# Fitting an antibody to the tail of a MoaD/ThiS protein

How does an antibody hold a surface that offers few side chains to grip? This site, on a MoaD/ThiS family protein from Solidesulfovibrio, includes a tail ending in two glycines, a greasy strand surface and a helix bearing an arginine. A binder must accommodate polar backbone, hydrocarbon and charge close together.

Target sequence: MSRAVSVRLLAGLARQAASAPPDGRLDLADGETVASLAARCGVDPAAVGTVLVNGRAAGPEVRLAPGDDVVFVPPITGG

Starting antibody Fv: VH: QVQLVQSGAEVKKPGSSVKVSCKASGGSFSNSIFSWVRQAPGQGLEWMGGILPLFNILNYAQKFQGRVTITADESTSTAYMELSSLRSEDTAVYYCARLELEFEYAKKPQDDDTHIWGQGTTVTVSS VL: QSALTQPASVSASPGQSITISCTGTSSDVESLRLVSWYQQHPGKAPKLLIFDVSYRPSGVSHRFSGSKSGNTASLTISGLQAEDEADYYCSSVGANKHLVFGTGTKVTVL

Here is the predicted structure of the unmutated complex.
């Protein structure tokens, strides 16, 4: 029974993510959301531009399911 | 070698539009943020917006919302910025910049030439 | 007007060290997220010197260093050289997820 999600942190977000798993897999907590996942990875949600869940934009309150693919994208600023 | 080459200088009348191109060579085009920054004569840098072609994510500065359109064409490895309803205060050098994204779970160990700027495109808006 | 304020100019003699400040004066930028520093020689495009407050891209001299304290970020240029004479800009990502550039600082090498 898989209770994990895949997590990718692009560019500068990886530098912030003190608790990010080395293999990009994290066991899903009960009621886990995009926001709670970011916190568990040590990522400041305010530093995130866009979050993609299975290739689609998702807000911070979106609930995650086992097998989801989550990508944290920094703000599209070039800087 | 990663390079950005922009289209040539333009002279425009007020009320018209300009579309500046930024051709990228080297690296992964779609996995880069392309941003646009302008600089009026004798003034500082002003961010206009950017695009991440991989996911087609756009971000426009509030000041330019409604007048700026940023696009990317993967087949030609070219990013574009179009500014409409031109005014004399839009006279500036327009730069594109490229930041190549890295997929890391740990601290980035070393940068290469992942953040580069084009040579700039002078746009003059005169009546 | 700009929410990131820099001194208009700084000058020093070759071999000296200088520090350029970048202060977030609005709620959007006072947290100074993802501070970068750029060098611009006359007639040229800007060049990235420092990103994420203190990280130096490969190929940038170790004479350039960055730091942050409170609502102020700093670029330090040690061992000042003639080619360091240029304009310098900071940038930060505001709470609205937009990039803000500082007002710019002209560095003169005496």
């Amino acid at each position: 029974m898989s209770r994990a999600v895949s997590v990718r942190l692009l560019a500068g977000l990886a530098r912030q993510a003190a608790s990010a798993p080395p293999d990009g897999r994290l066991d899903l907590a009960d009621g886990e959301t995009v926001a709670s996942l970011a916190a568990r990875c040590g990522v400041d949600p305010a530093a995130v531009g866009t979050v993609l869940v299975n290739g689609r934009a998702a807000g911070p309150e979106v609930r995650l399911a086992p097998g989801d693919d989550v990508v944290f994208v920094p703000p599209i600023t070039g800087g | 070698q990663v390079q950005l080459v922009q289209s040539g200088a333009e002279v425009k009348k007020p009320g018209s539009s300009v579309k500046v191109s930024c051709k990228a060579s080297g690296g992964s085009f779609s996995n880069s943020i392309f941003s646009w920054v302008r600089q009026a004569p004798g003034q500082g840098l002003e961010w206009m917006g950017g695009i991440l072609p991989l996911f087609n994510i756009l971000n426009y500065a509030q000041k330019f919302q409604g007048r700026v359109t940023i696009t990317a064409d993967e087949s030609t490895s070219t990013a574009y910025m179009e500014l409409s309803s031109l005014r004399s205060e839009d006279t500036a050098v327009y730069y594109c910049a490229r930041l190549e994204l890295e997929f890391e779970y740990a601290k980035k160990p070393q940068d290469d030439d992942t953040h580069i700027w084009g040579q700039g495109t002078t746009v003059t808006v005169s009546s | 007007q700009s929410a990131l304020t820099q001194p208009a100019s700084v000058s020093a003699s070759p071999g000296q060290s200088i520090t350029i400040s970048c202060t977030g004066t609005s709620s959007d930028v006072e947290s100074l997220r993802l501070v970068s520093w750029y060098q611009q020689h006359p007639g040229k495009a800007p060049k990235l010197l420092i990103f994420d407050v203190s990280y130096r891209p490969s190929g940038v001299s170790h004479r350039f260093s960055g730091s942050k304290s409170g609502n102020t970020a700093s670029l330090t240029i040690s061992g000042l050289q003639a080619e360091d004479e240029a304009d310098y800009y900071c940038s930060s990502v505001g709470a609205n997820k937009h990039l803000v550039f500082g007002t710019g600082t002209k560095v003169t090498v005496l």

None of these antibodies was made or assayed, so all structures and outcomes are predictions. H: and L: mark the binder's heavy and light chains, and residues without a prefix belong to the target. Numbering is sequential along each chain, with no antibody numbering scheme.

In the starting model, the target's tail, P75 to G79, lay between the two chains and made backbone hydrogen bonds with H:W47, H:N59, H:H115 and L:S36. CDR-H2 covered the strand surface at T50, L52 and V73, CDR-H3 ran past R8 and L10, and the CDR-L2 region surrounded R15. Each variant was built on the running best and compared with it, beginning with this design.

## Variant 1: L:K97→I

The CDR-L3 mutation L:K97→I made predicted binding much weaker and was discarded. The lysine had rested against P75 and hydrogen-bonded to the backbone of A46 and V48, at the end of a short helix. Exposed carbonyls at helix ends suit an ammonium group, whereas isoleucine's side chain cannot donate a hydrogen bond. That loss is a plausible cause, although the variant could not be placed reliably on the target.

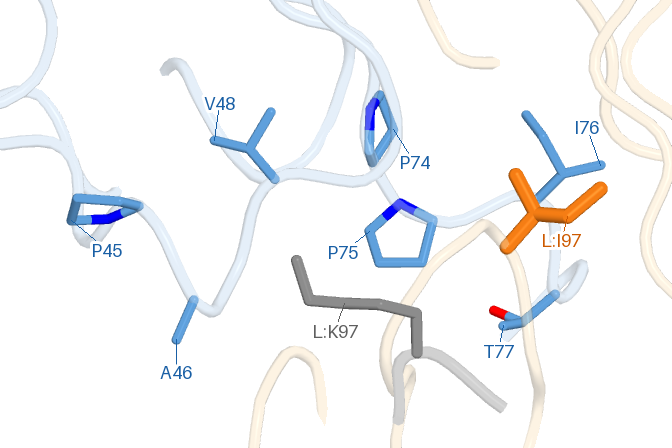
L:K97→I is laid onto the earlier pose near A46, V48 and P75, with the old side chain gray, the new one orange and target residues blue. Dashes in these pictures mark polar contacts in a single prediction; the text follows the consensus of the predictions, so the two can differ.

## Variant 2: L:L34→F, L:F51→W and L:D52→N

Predicted affinity was far lower with L:L34→F, L:F51→W and L:D52→N, and none was kept. L:L34 in CDR-L1 had only grazed G79. Framework residue L:F51 had leaned on R15, while L:D52 in CDR-L2 formed a salt bridge with it.

No dependable complex emerged for this variant. Neutralizing the aspartate probably sacrificed the charge pairing, and the larger rings may have crowded the site, but these effects cannot be separated.

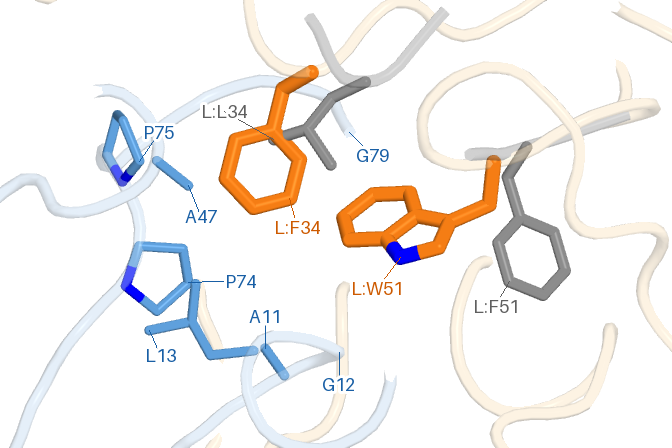
L:L34→F and L:F51→W are shown with target residues including A11, G12, P75 and G79.

## Variant 3: H:P53→V, H:K108→Q and L:L99→M

The variant carrying H:P53→V, H:K108→Q and L:L99→M was expected to be a much weaker binder and was set aside. H:P53 in CDR-H2 and H:K108 in CDR-H3 had made no consistent target contact, while L:L99 in CDR-L3 sat against T77.

The new binding geometry was too uncertain to explain the result. Removing a proline can loosen a loop, so the mutation nearest the target need not have been responsible.

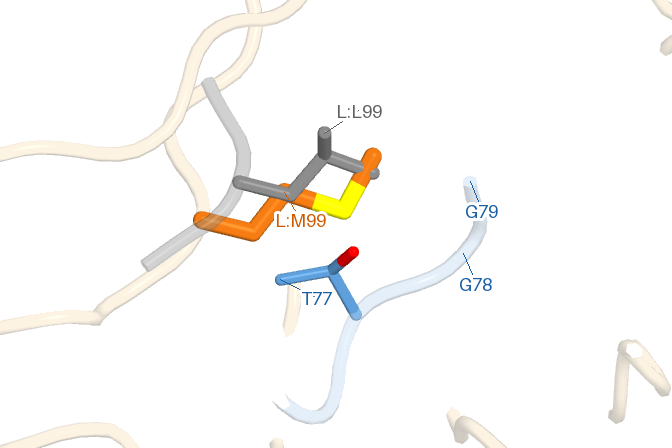
L:L99→M is shown beside T77, G78 and G79.

## Variant 4: H:I57→M, H:N59→V and H:K107→L

Together, H:I57→M, H:N59→V and H:K107→L were predicted to be harmful, so the starting design stood. In CDR-H2, methionine preserved the isoleucine's contacts with T50, V73 and I76. Valine still touched I76 but lost the asparagine's hydrogen bond to its backbone. In CDR-H3, leucine gave up the lysine's faint contact with A14 and R15.

Elsewhere, the T77 backbone traded H:W47 for H:S35 as its partner, and L:L34 replaced L:K97 against P75. Poorer hydrogen bonding to the tail may explain the decline, though no mutation was isolated.

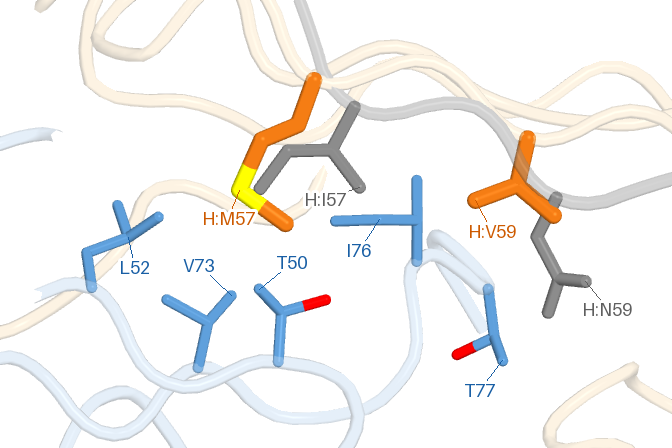
H:I57→M and H:N59→V are shown near T50, V73, I76 and T77.

## Variant 5: H:S35→W, H:F55→I and H:F103→Y

Combining H:S35→W, H:F55→I and H:F103→Y gave far weaker predicted binding, and all were dropped. H:S35 in CDR-H1 had just reached T77 and G78, H:F55 in CDR-H2 had covered L52, and H:F103 in CDR-H3 had met L10. A tryptophan in the space of a serine could obstruct the tail, but without a trustworthy model of the new complex, this remains an inference.

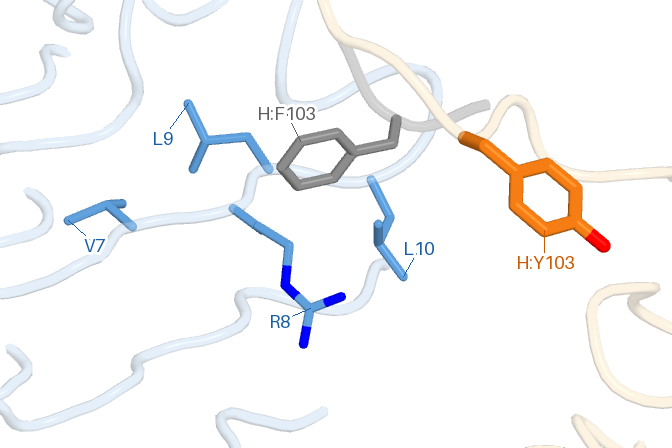
H:F103→Y is laid onto the earlier pose beside V7, R8, L9 and L10.

## Variant 6: H:I57→L

On its own, H:I57→L gave higher predicted affinity, and this variant became the running best. Leucine touched T50, V73 and I76 just as isoleucine had, while L:S36 lost its hydrogen bond to G79, so the contacts do not explain the gain. Moving the side chain's branch one carbon outward may have improved its fit to this largely nonpolar patch.

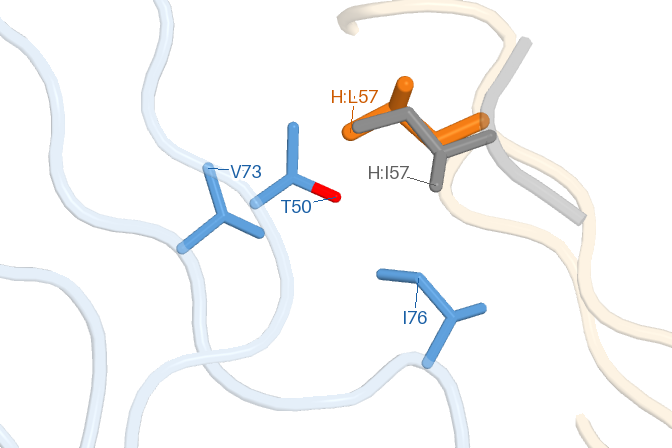
H:I57→L is shown against T50, V73 and I76.

## Variant 7: H:A106→G

The CDR-H3 mutation H:A106→G was predicted to be harmless, but offered no clear gain and was not retained. Alanine had made no persistent contact, and glycine only brushed P21, P22 and G24. The methyl group apparently mattered little at this edge of the interface.

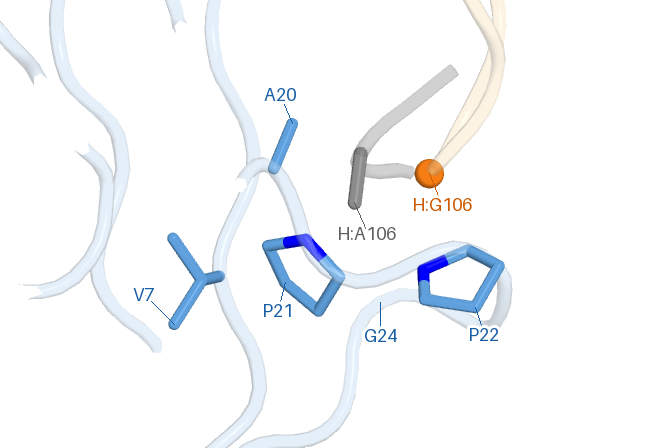
H:A106→G is shown near the target loop containing P21, P22 and G24.

## Variant 8: H:A106→G, H:H115→R and L:R33→Y

Predicted affinity was about the same with H:A106→G, H:H115→R and L:R33→Y, leaving the running best unchanged. Glycine again skimmed P21 and P22. At the base of CDR-H3, arginine exchanged the histidine's hydrogen bond to the G78 backbone for contact with G79. In CDR-L1, tyrosine kept the A46 contact, reached A47 and hydrogen-bonded to Q16. Gains and losses may have cancelled, or each may have been small.

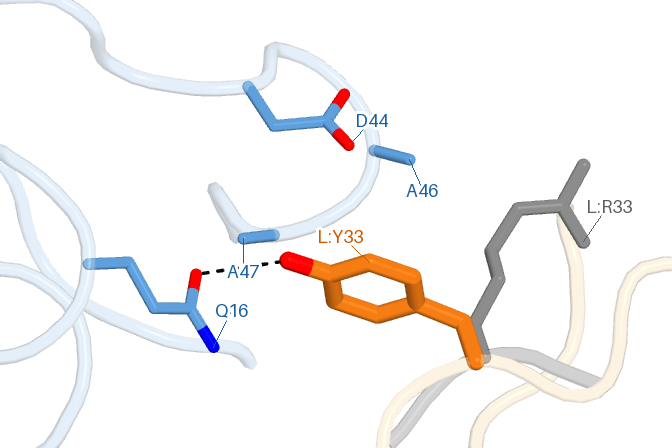
L:R33→Y is shown with Q16, D44, A46 and A47.

## Variant 9: H:A106→Y, L:Y55→R and L:L99→K

With H:A106→Y, L:Y55→R and L:L99→K, the antibody was expected to bind about as well as the running best, which stayed in place. H:Y106 reached P22, where alanine had lacked a regular partner. L:R55 in CDR-L2 lay against R15 as tyrosine had, now bringing positive charges together, and L:K99 preserved the T77 contact. Nearby L:D52 may have softened the repulsion, or the added proline contact may have offset it.

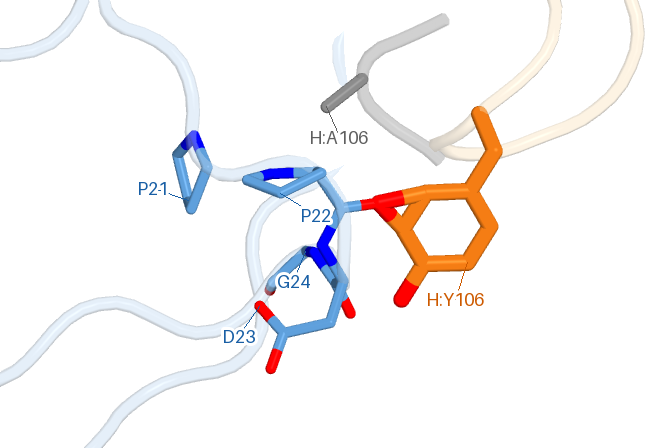
H:A106→Y is shown near P21, P22, D23 and G24, with the old binder laid onto the new pose.

## Variant 10: H:L99→H, H:F103→M and H:A106→G

Predicted binding was stronger after the CDR-H3 mutations H:L99→H, H:F103→M and H:A106→G, and all were carried forward. Histidine touched G78 more lightly than leucine had. Methionine kept L10 but released R8, which phenylalanine had also contacted in the running best, and glycine again grazed the loop around P22.

Elsewhere, H:Y105 gained contact with S6 and a hydrogen bond to D69, and L:K97 bonded to the P45 backbone. The loop may have settled more comfortably. Since H:A106→G alone had been neutral, the gain probably required at least one of its companions.

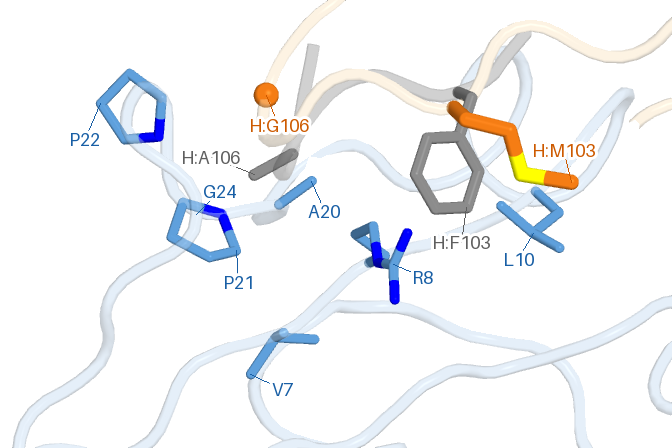
H:F103→M and H:A106→G are shown with R8, L10, P21 and P22.

## Variant 11: H:L54→I, H:E102→D and H:T114→I

As a set, H:L54→I, H:E102→D and H:T114→I were predicted to be helpful and joined the running best. H:54 in CDR-H2 and H:114 in CDR-H3 had no sustained target contact before or after. At H:102, also in CDR-H3, both acids merely brushed L10. Direct contacts leave this gain unexplained, although a change in loop shape is possible.

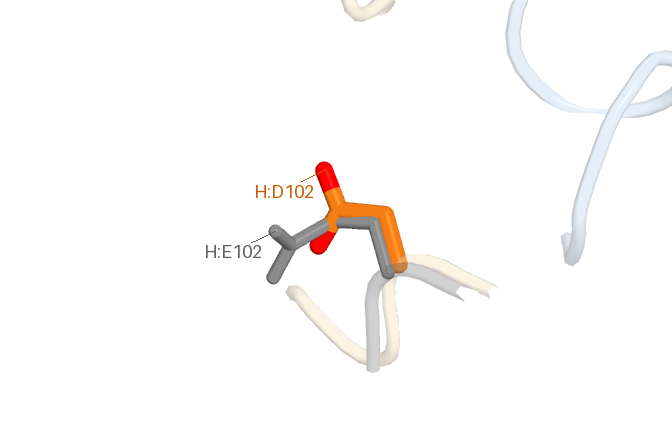
H:E102→D is shown with no target residue close enough to be drawn.

## Variant 12: H:N59→Y, H:H115→L and L:K97→N

Introducing H:N59→Y, H:H115→L and L:K97→N left predicted affinity much lower, and the variant was rejected. Tyrosine hydrogen-bonded to T50 in place of the I76 backbone, and leucine lost the histidine's slight touch on G78. The shorter L:N97 bonded to the G49 backbone, abandoning A46, V48 and P75.

H:W47 also lost its bond to T77, and H:L52 and H:L57 both left I76. The new hydrogen bonds apparently could not compensate for a loosened hold on the tail.

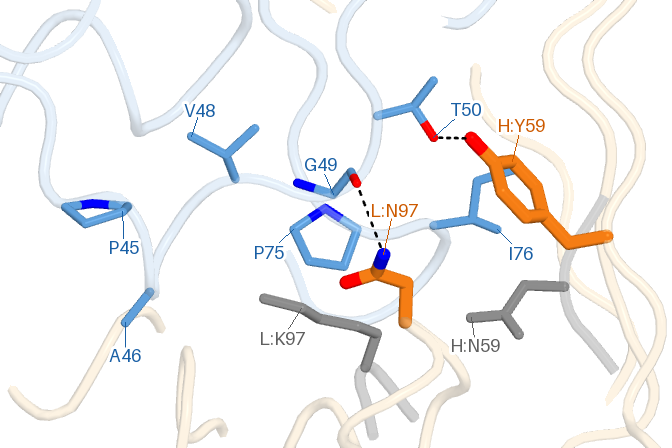
L:K97→N and H:N59→Y are shown with A46, V48, G49, T50 and I76.

## Variant 13: H:L57→R, L:R33→H and L:D52→E

A far weaker binder was expected from H:L57→R, L:R33→H and L:D52→E, so none was adopted. Arginine retained I76 but lost T50 and V73, and L:V93 came away from T77. Histidine still met A46, while glutamate kept the R15 salt bridge and added a bond to the G12 backbone. Placing a charge on the nonpolar patch is the likeliest cause, though it was not tested alone.

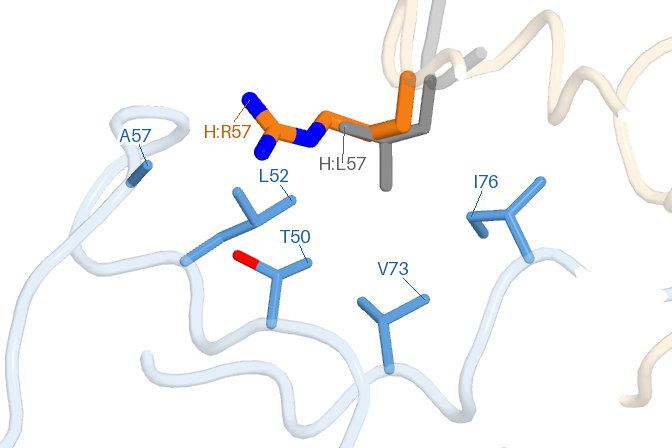
H:L57→R is shown near T50, L52, V73 and I76.

## Variant 14: H:K107→Y

Predicted binding was essentially unchanged by H:K107→Y, and the lysine stayed. It had made glancing contacts with A14, P21 and P22, whereas tyrosine settled against A14. A ring on one small alanine probably added too little to matter at this part of CDR-H3.

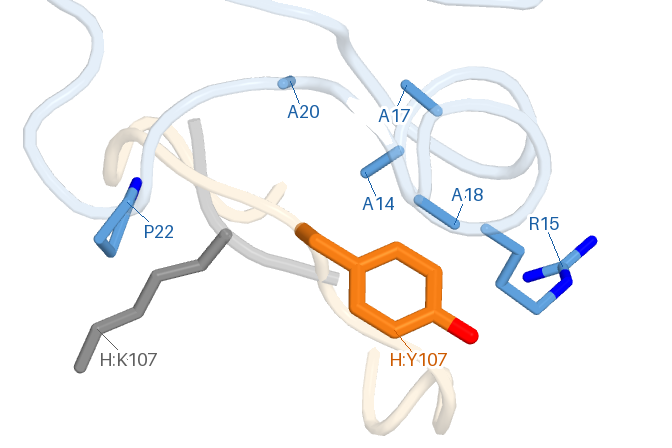
H:K107→Y is shown near A14, R15, A18 and P22.

## Variant 15: H:F55→Y, H:Y105→W and L:K97→M

The combination of H:F55→Y, H:Y105→W and L:K97→M was predicted to be very harmful and was not kept. H:Y55 retained L52 and V71 and bonded to R8, but lost V73. In CDR-H3, where tyrosine had covered S6 and R8, tryptophan spread across V7, R8, L9, A20 and C41.

Methionine preserved the lysine's contact with P75 but lost its bonds to the A46 and V48 backbone. This fits the inference from variant 1 that the ammonium group matters, although the aromatic mutations may also have contributed.

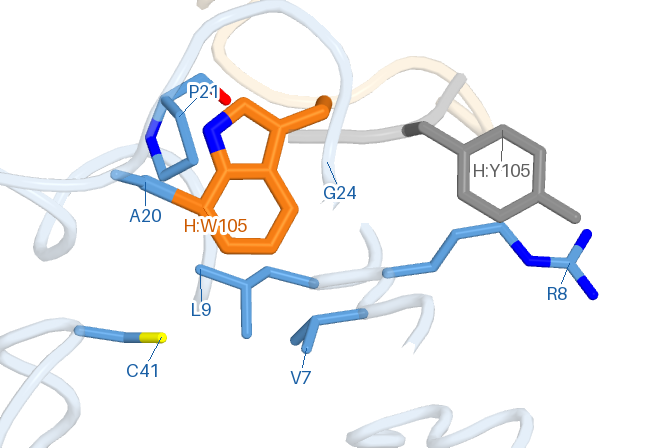
H:Y105→W is shown with V7, R8, L9, A20 and C41.

## The resulting design

Variant 11 was the best overall, with far higher predicted affinity than the start and a confidently modelled interface. It carried H:L54→I, H:I57→L, H:L99→H, H:E102→D, H:F103→M, H:A106→G and H:T114→I, with the light chain unchanged.

Final sequence: VH: QVQLVQSGAEVKKPGSSVKVSCKASGGSFSNSIFSWVRQAPGQGLEWMGGILPIFNLLNYAQKFQGRVTITADESTSTAYMELSSLRSEDTAVYYCARHELDMEYGKKPQDDDIHIWGQGTTVTVSS VL: QSALTQPASVSASPGQSITISCTGTSSDVESLRLVSWYQQHPGKAPKLLIFDVSYRPSGVSHRFSGSKSGNTASLTISGLQAEDEADYYCSSVGANKHLVFGTGTKVTVL

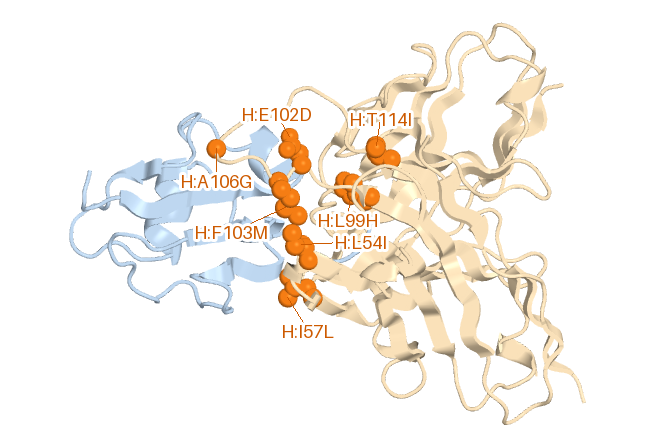
The final complex is shown with the target pale blue, the binder pale orange and side chains that differ from the start as orange spheres.

## What this target wants from a binder

The predictions favored polar partners for exposed backbone: L:K97 for A46 and V48, H:N59 for I76, and H:W47 for T77. Every variant replacing L:K97 had much weaker predicted binding, including one that changed nothing else.

Around those bonds, they favored nonpolar packing, with H:I33, H:L52 and H:L57 on I76, H:F55 on the strand surface, L:V93 and L:L99 on the tail, and H:L101 and H:M103 on L10. H:Y105 covered S6 and R8, while R15 was met by the acidic L:D52 and the aromatic L:F51 and L:Y55. Leucine at H:57 was the only gain traced to a single mutation.

The predictions argued against removing the backbone partners at L:97 and H:59. More tentatively, from combined mutations, they discouraged charge at H:57, bulk at H:35 and neutralizing L:52. Extra contact at H:106 or H:107 was tolerated, but brought no predicted benefit by itself.